Designing a minibinder for a fly C-type lectin domain

The target is a C-type lectin domain-containing protein from Calyptratae.

Target sequence: MAGSLFNFKWVVILLAIIKVTKGTPHDKWQKVDEAGKIFIEQEQKFTWFEANNECAVRNMTLIAVDTFEKNQVIDSLLRKKFHVSPNLWIGGSDLDQEGKFIWTSTGKMFDFTNWQHQQPDNSKNEGHCVHYRINSDFEWNNAPCWRKMGFICEEN

Starting binder sequence: MSDFFESDSLKDMEEMLKKLKELIKNLKKILKNKGASPIVYKIFLKAYPRLLKKYKKKKKEDKKTGKGDKK

This is the structural model for those sequences.
């Protein structure tokens, strides 16, 4: 009787800890065939500039979702991890030349895109950096590069 | 110009300049060791003087209007 009461309290605490930690090291690191290794930071604490540095210190770059096939792989991975799309910076920007979006990993202009309907919006000329948009269907928006979001890195 | 540029944006621009300068320095060190992703570095190098120019312009405008009296 006493042993079961003693163990029950610690078992409940251990089960709660196990449930929390079953979020596994995967939560930030994913390996995919076409995209290679992926790092996902969901904390909304990074500007687009800071996100680039966070990827660079990991020998990675902000992700370029530059083909339909790559988009399908990343979309599937994100939907497994998130029920609702979060704000996540990706490697697209027109900071080098306004109105011309490029992937910063390759320097190539956008061809394949997954813009949210009616995006990119050129209102106020402030949205120079590309992100997955919160509460969308895992689609892209452009936003001011100094906003704080999470981010996705891919291998160099 | 709007109120957004005349008060809080000056302080925000100063913080952005400081942070961006630090990030450029860190990125330069990383790129030297790895042979580079020069496109990102080029973009950062282009962004800094543009932000600095906006900051200096805003600072002069605030000084002329007296709005720069706050510390």
């Amino acid at each position: 009787m006493a042993g079961s009461l003693f163990n029950f309290k610690w078992v409940v605490i251990l089960l709660a800890i196990i449930k929390v930690t079953k979020g596994t090291p995967h939560d930030k690191w994913q390996k995919v065939d076409e995209a290679g290794k992926i790092f996902i930071e969901q904390e909304q604490k990074f500007t687009w500039f800071e996100a680039n540095n966070e990827c660079a210190v990991r020998n990675m770059t902000l992700i370029a979702v530059d083909t339909f096939e790559k988009n399908q792989v990343i979309d599937s991975l994100l939907r497994k991890k998130f029920h609702v799309s979060p704000n996540l910076w990706i490697g697209g920007s027109d900071l080098d030349q306004e109105g011309k979006f490029i992937w910063t990993s390759t320097g190539k202009m956008f061809d394949f895109t997954n813009w949210q309907h009616q995006q990119p919006d050129n209102s106020k000329n402030e949205g120079h950096c590309v992100h997955y948009r919160i509460n969308s269907d895992f689609e892209w928006n452009n936003a001011p590069c100094w906003r704080k979001m999470g981010f996705i890195c891919e291998e160099n | 110009m709007s109120d957004f540029f005349e008060s809080d944006s000056l302080k925000d621009m100063e913080e952005m300049l400081k942070k961006l300068k630090e990030l450029i320095k860190n990125l330069k060190k990383i790129l030297k060791n790895k042979g580079a992703s020069p496109i990102v570095y080029k973009i950062f190098l282009k962004a800094y003087p543009r932000l600095l120019k906006k900051y200096k312009k805003k600072k002069k405008e605030d000084k002329k209007t007296g709005k720069g009296d706050k510390k």

All structures and binding effects described here are computed predictions, not measurements.

What does L20→I do to the starting binder, our first template?

Prediction: Affinity is predicted to fall sharply. In the template, L20 on the first helix rests against the target's F49 and W146, whereas the mutant has no reliable pose. Isoleucine is equally hydrophobic but branches nearer the backbone, which may fit these rings poorly.

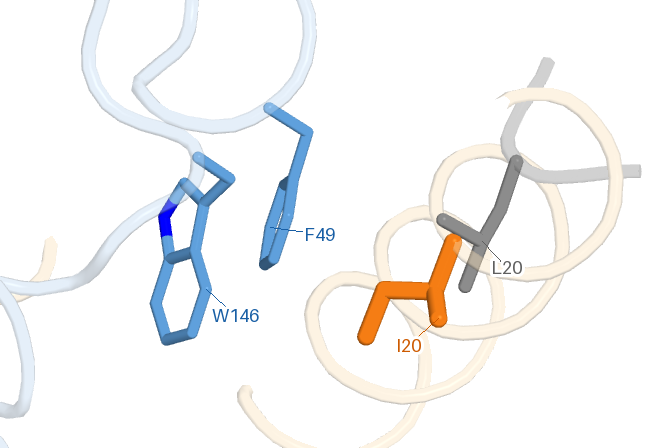
L20→I beside target F49 and W146, with the old side chain gray, the new one orange and target residues blue. Only one of the repeated predictions is pictured each time, with dashes for its possible hydrogen bonds; the text follows the consensus of the predictions, so the two can differ.

What happens with K46→M, on the binder's second helix?

Prediction: Predicted affinity is about the same. Lysine forms a salt bridge with target D96 and a hydrogen bond to its backbone, while methionine simply lies against it. The polar bonds seem dispensable here, and the template stays.

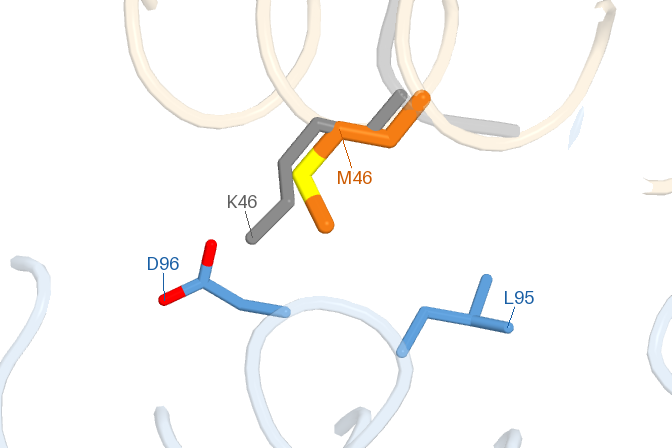
K46→M near target L95 and D96.

How does the binder respond to V40→H with F44→H?

Prediction: The pair is predicted to destabilize the complex severely. Both original residues touch target N52, and F44 also meets target F49. With histidines, no dependable pose emerges. Added polarity may spoil the packing, though neither replacement can be singled out.

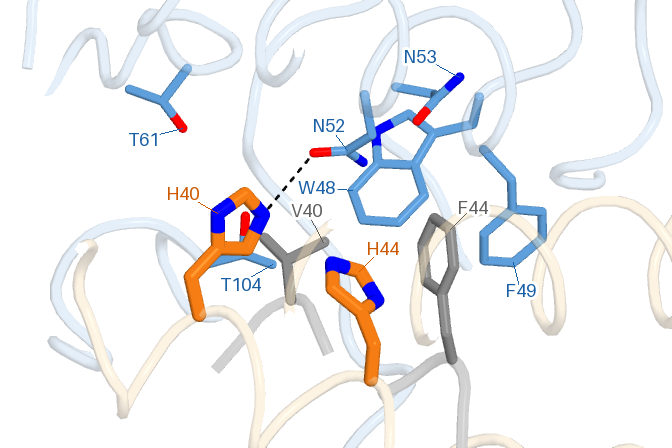
V40→H and F44→H among target W48, F49, N52 and N53.

What about F5→G, in the binder's N-terminal loop?

Prediction: Predicted affinity increases. Neither residue makes lasting contact with the target, so the effect is probably indirect. The pose shifts: binder D12 and M13 reach target W146, and binder M16 reaches target F49, while the binder's L20 leaves W146 and its K42 loses a salt bridge to target D96. This mutant becomes the template.

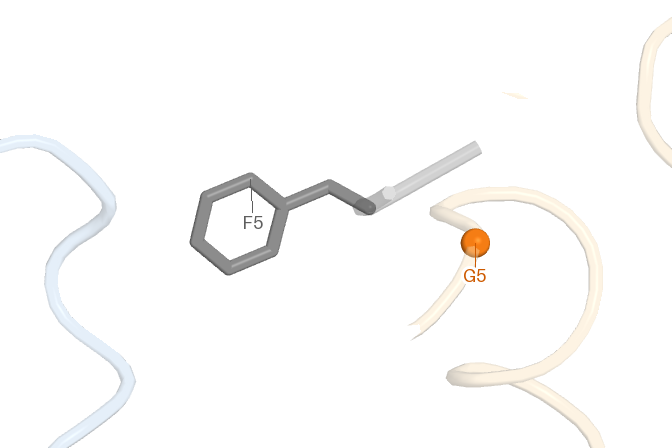
F5→G, with the old binder overlaid on the new pose and no target residue near enough to show.

What follows from combining E15→F and R50→Y?

Prediction: Predicted affinity is lower. Binder R50 had hydrogen-bonded to the backbone of target D94 and L95 and paired with target E98, but tyrosine only grazes target H128. Position 15 goes from brushing target K148 to no stable contact, and the pose moves. Losing arginine's polar bonds is a plausible, unproven cause. The template is kept.

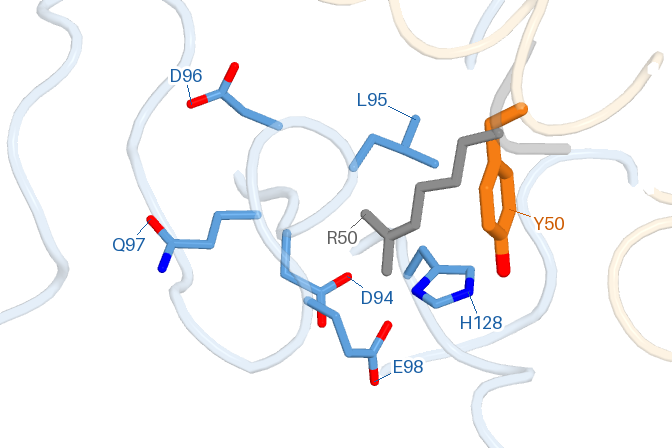
R50→Y near target D94, L95, E98 and H128.

How do E6→N and F44→D fare together?

Prediction: Predicted affinity decreases steeply, and the binder's placement becomes uncertain. Asparagine removes a negative charge from near target E126, which ought to be harmless. Aspartate, however, puts a charge where binder F44 nestled against target W48, F49 and N52, making it the likelier cause.

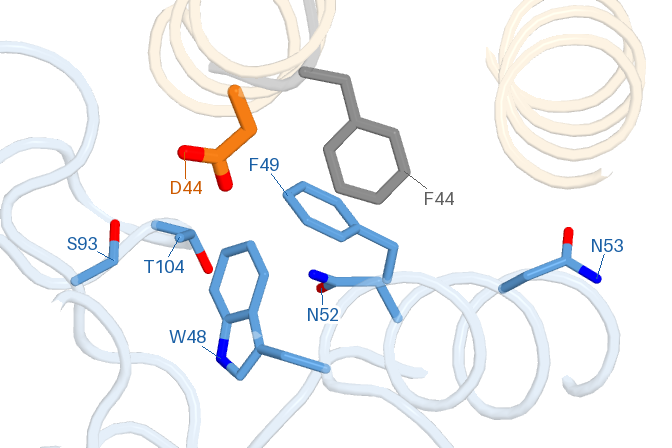
F44→D surrounded by target W48, F49, N52 and N53.

What does F44→N do alone?

Prediction: It is predicted to destabilize the complex greatly. No credible pose replaces the one in which phenylalanine meets target W48, F49 and N52. This isolates binder position 44 and suggests that a small polar group, even uncharged, cannot stand in for the ring.

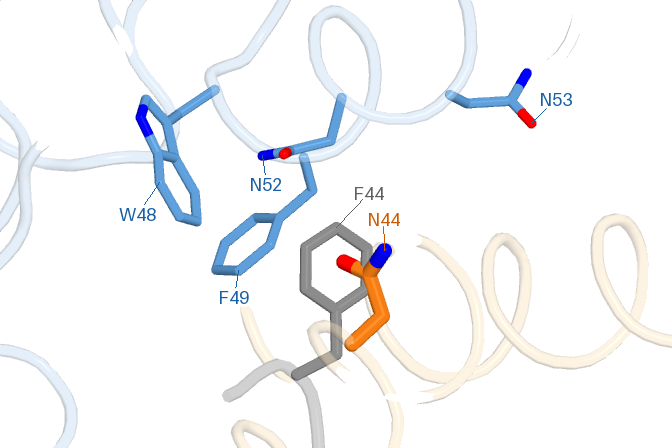
F44→N with target W48, F49, N52 and N53.

What is the effect of M13→V plus K19→Y?

Prediction: Predicted affinity is much lower. Valine loses methionine's contact with target W146, and tyrosine trades lysine's salt bridge to target E50 for packing against target T47 and W146. The pose changes, taking binder M16 and L20 off target F49. Either replacement could be responsible.

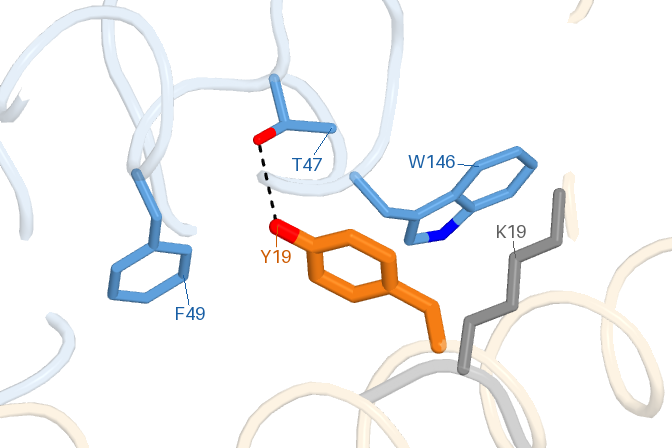
K19→Y near target T47, F49 and W146, with the old binder overlaid on the new pose.

What if E6→D accompanies F44→I?

Prediction: There is a large drop in predicted affinity, with no trustworthy pose. Aspartate retains the charge that sat near target E126, while isoleucine offers target W48 and F49 a branched chain instead of a flat ring. Hydrophobicity alone may not suffice at binder position 44, although the pairing leaves this open.

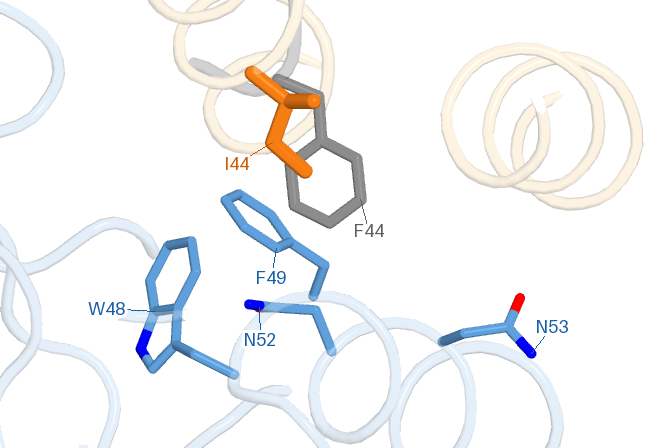
F44→I beside target W48, F49, N52 and N53.

What comes of L27→F, on the first helix?

Prediction: Predicted affinity decreases. Leucine touches target N53, and phenylalanine extends to target N52 and A56 as well. Elsewhere, the binder gains polar bonds to target D96 and T104, but its D12 and M13 leave target W146, and its M16 leaves target F49. Those losses may outweigh the gains, and the template stands.

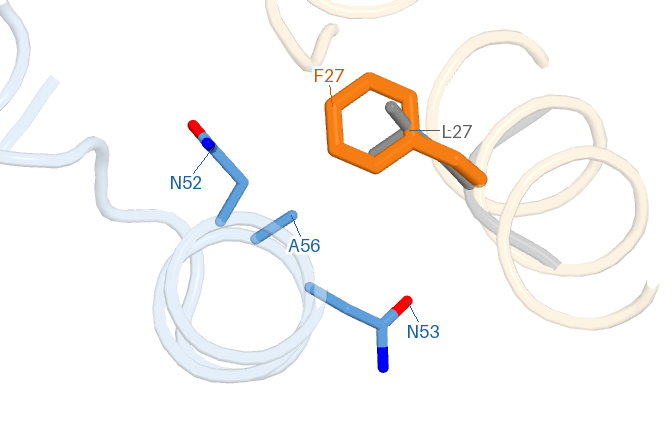
L27→F against target N52, N53 and A56.

How does M16→R affect the complex?

Prediction: The replacement is predicted to stabilize it. Methionine touched target F49, C145 and W146; arginine keeps only W146, whose ring can interact favorably with a positive charge. In the shifted pose, binder L20 returns to W146 as binder D12 and M13 leave it, and binder S37 hydrogen-bonds to the backbone of target T104. The gain may reflect this reseating. The mutant is the new template.

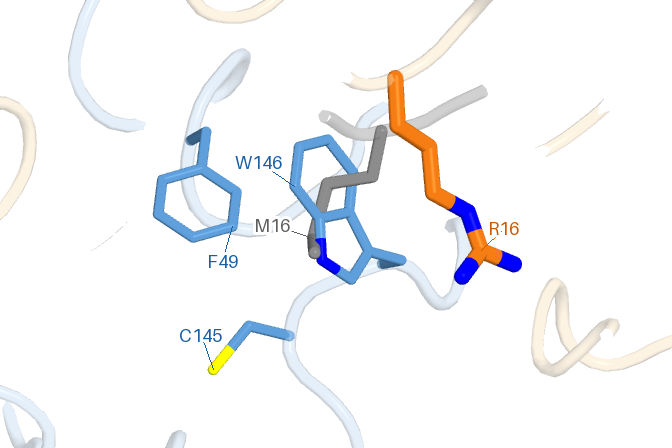
M16→R near target F49, C145 and W146.

What do D8→T and I30→L do jointly?

Prediction: Predicted affinity is higher. Binder position 8 has no persistent target contact before or after, and leucine covers target A56 and V57 as isoleucine did. Leucine generally suits helices better, but the contacts do not explain the gain or assign it to either replacement. Both join the template.

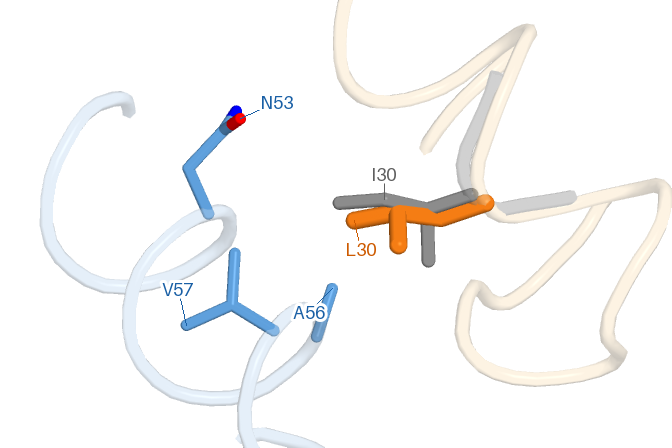
I30→L next to target N53, A56 and V57.

What happens when S9→T is paired with L27→F?

Prediction: Predicted affinity hardly changes. Binder position 9 stays clear of the target, and phenylalanine again spreads from target N53 to N52 and A56. Binder N33 gains a hydrogen bond to target N59, while binder F44 loses target W48. The ring's effect may depend on its context, but neither L27→F mutant benefits. The template remains.

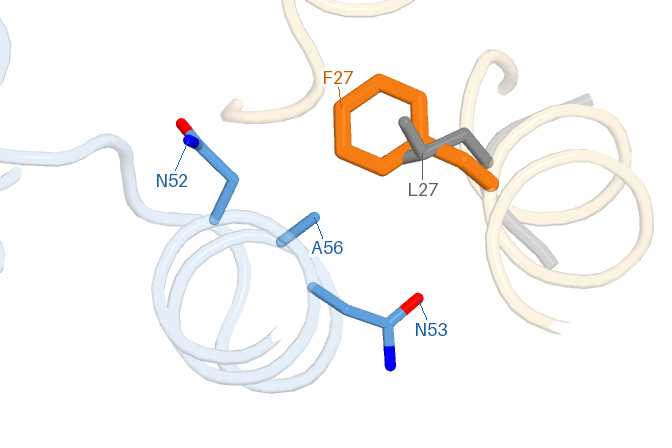
L27→F with target N52, N53 and A56.

And E6→T, in the N-terminal loop?

Prediction: Predicted affinity holds steady. Neither side chain engages the target consistently in this pose, so the charge seems unimportant. The template retains E6.

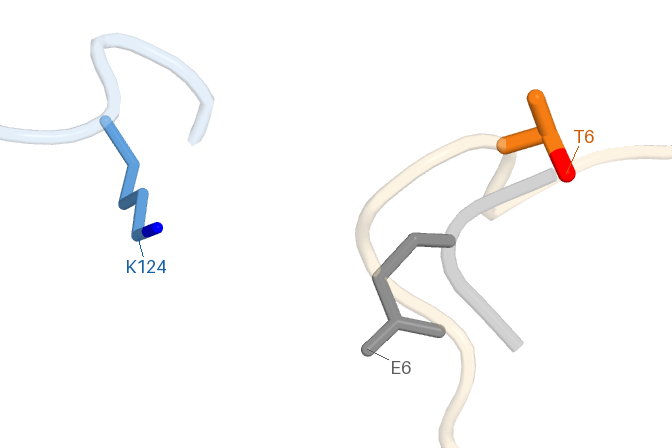
E6→T in the vicinity of target K124.

What results from L23→A, on the first helix?

Prediction: Predicted affinity goes down. Leucine lies across target F49, E50 and N53, whereas alanine has just a backbone hydrogen bond to N53. A methyl group is probably too small to cover this surface, and L23 stays.

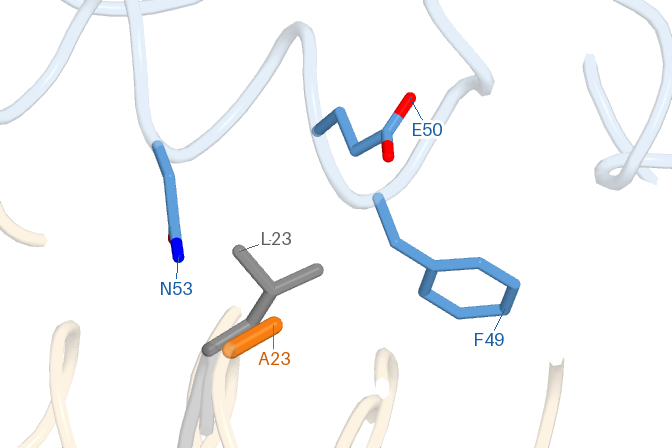
L23→A facing target F49, E50 and N53.

How does F44→N behave alongside K57→E?

Prediction: Predicted affinity is far lower. Asparagine loses phenylalanine's contact with target W48 and only skims target F49 and N52, while binder position 57 stays off the target. The result echoes F44→N alone, pointing to the missing ring. The template is unchanged.

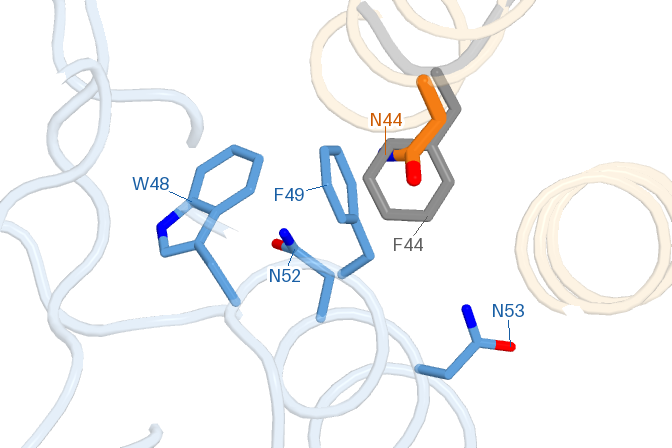
F44→N among target W48, F49, N52 and N53.

The best design overall carries F5→G, D8→T, M16→R and I30→L. Its predicted affinity is much higher than the starting binder's, and its interface is modelled with confidence.

Final binder sequence: MSDFGESTSLKDMEERLKKLKELIKNLKKLLKNKGASPIVYKIFLKAYPRLLKKYKKKKKEDKKTGKGDKK

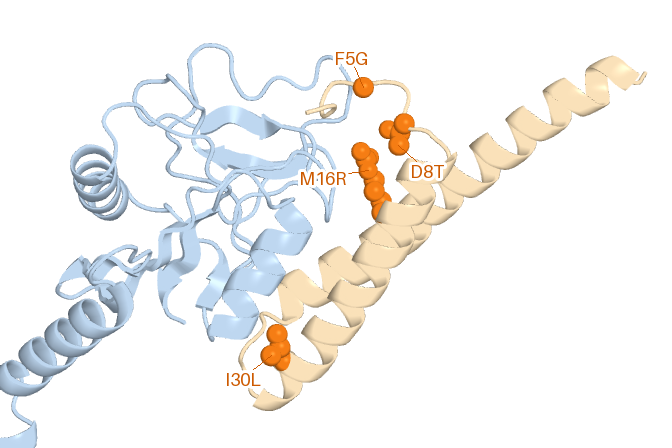
The final complex, with the target pale blue, the binder pale orange and side chains that differ from the start as orange spheres.

What does this target want from a binder?

The predictions favor hydrophobic side chains around target F49: phenylalanine at binder position 44, which also meets target W48 and N52, and leucines at 20 and 23. They favor arginine at binder position 16 against target W146, and glycine at 5, away from the interface. Leucine suits position 30, over target A56 and V57, though it was tried only with D8→T.

Around this core, the favored design keeps binder K19 paired with target E50 and binder R50 bonded to the backbone of target L95. Each was replaced only in a double mutant, so their importance is less certain. Binder K46's salt bridge appears optional.

The predictions argue against small polar residues at binder position 44, and probably histidine and isoleucine there too. Isoleucine at 20 and alanine at 23 are also disfavored, and enlarging position 27 to phenylalanine brings no predicted advantage.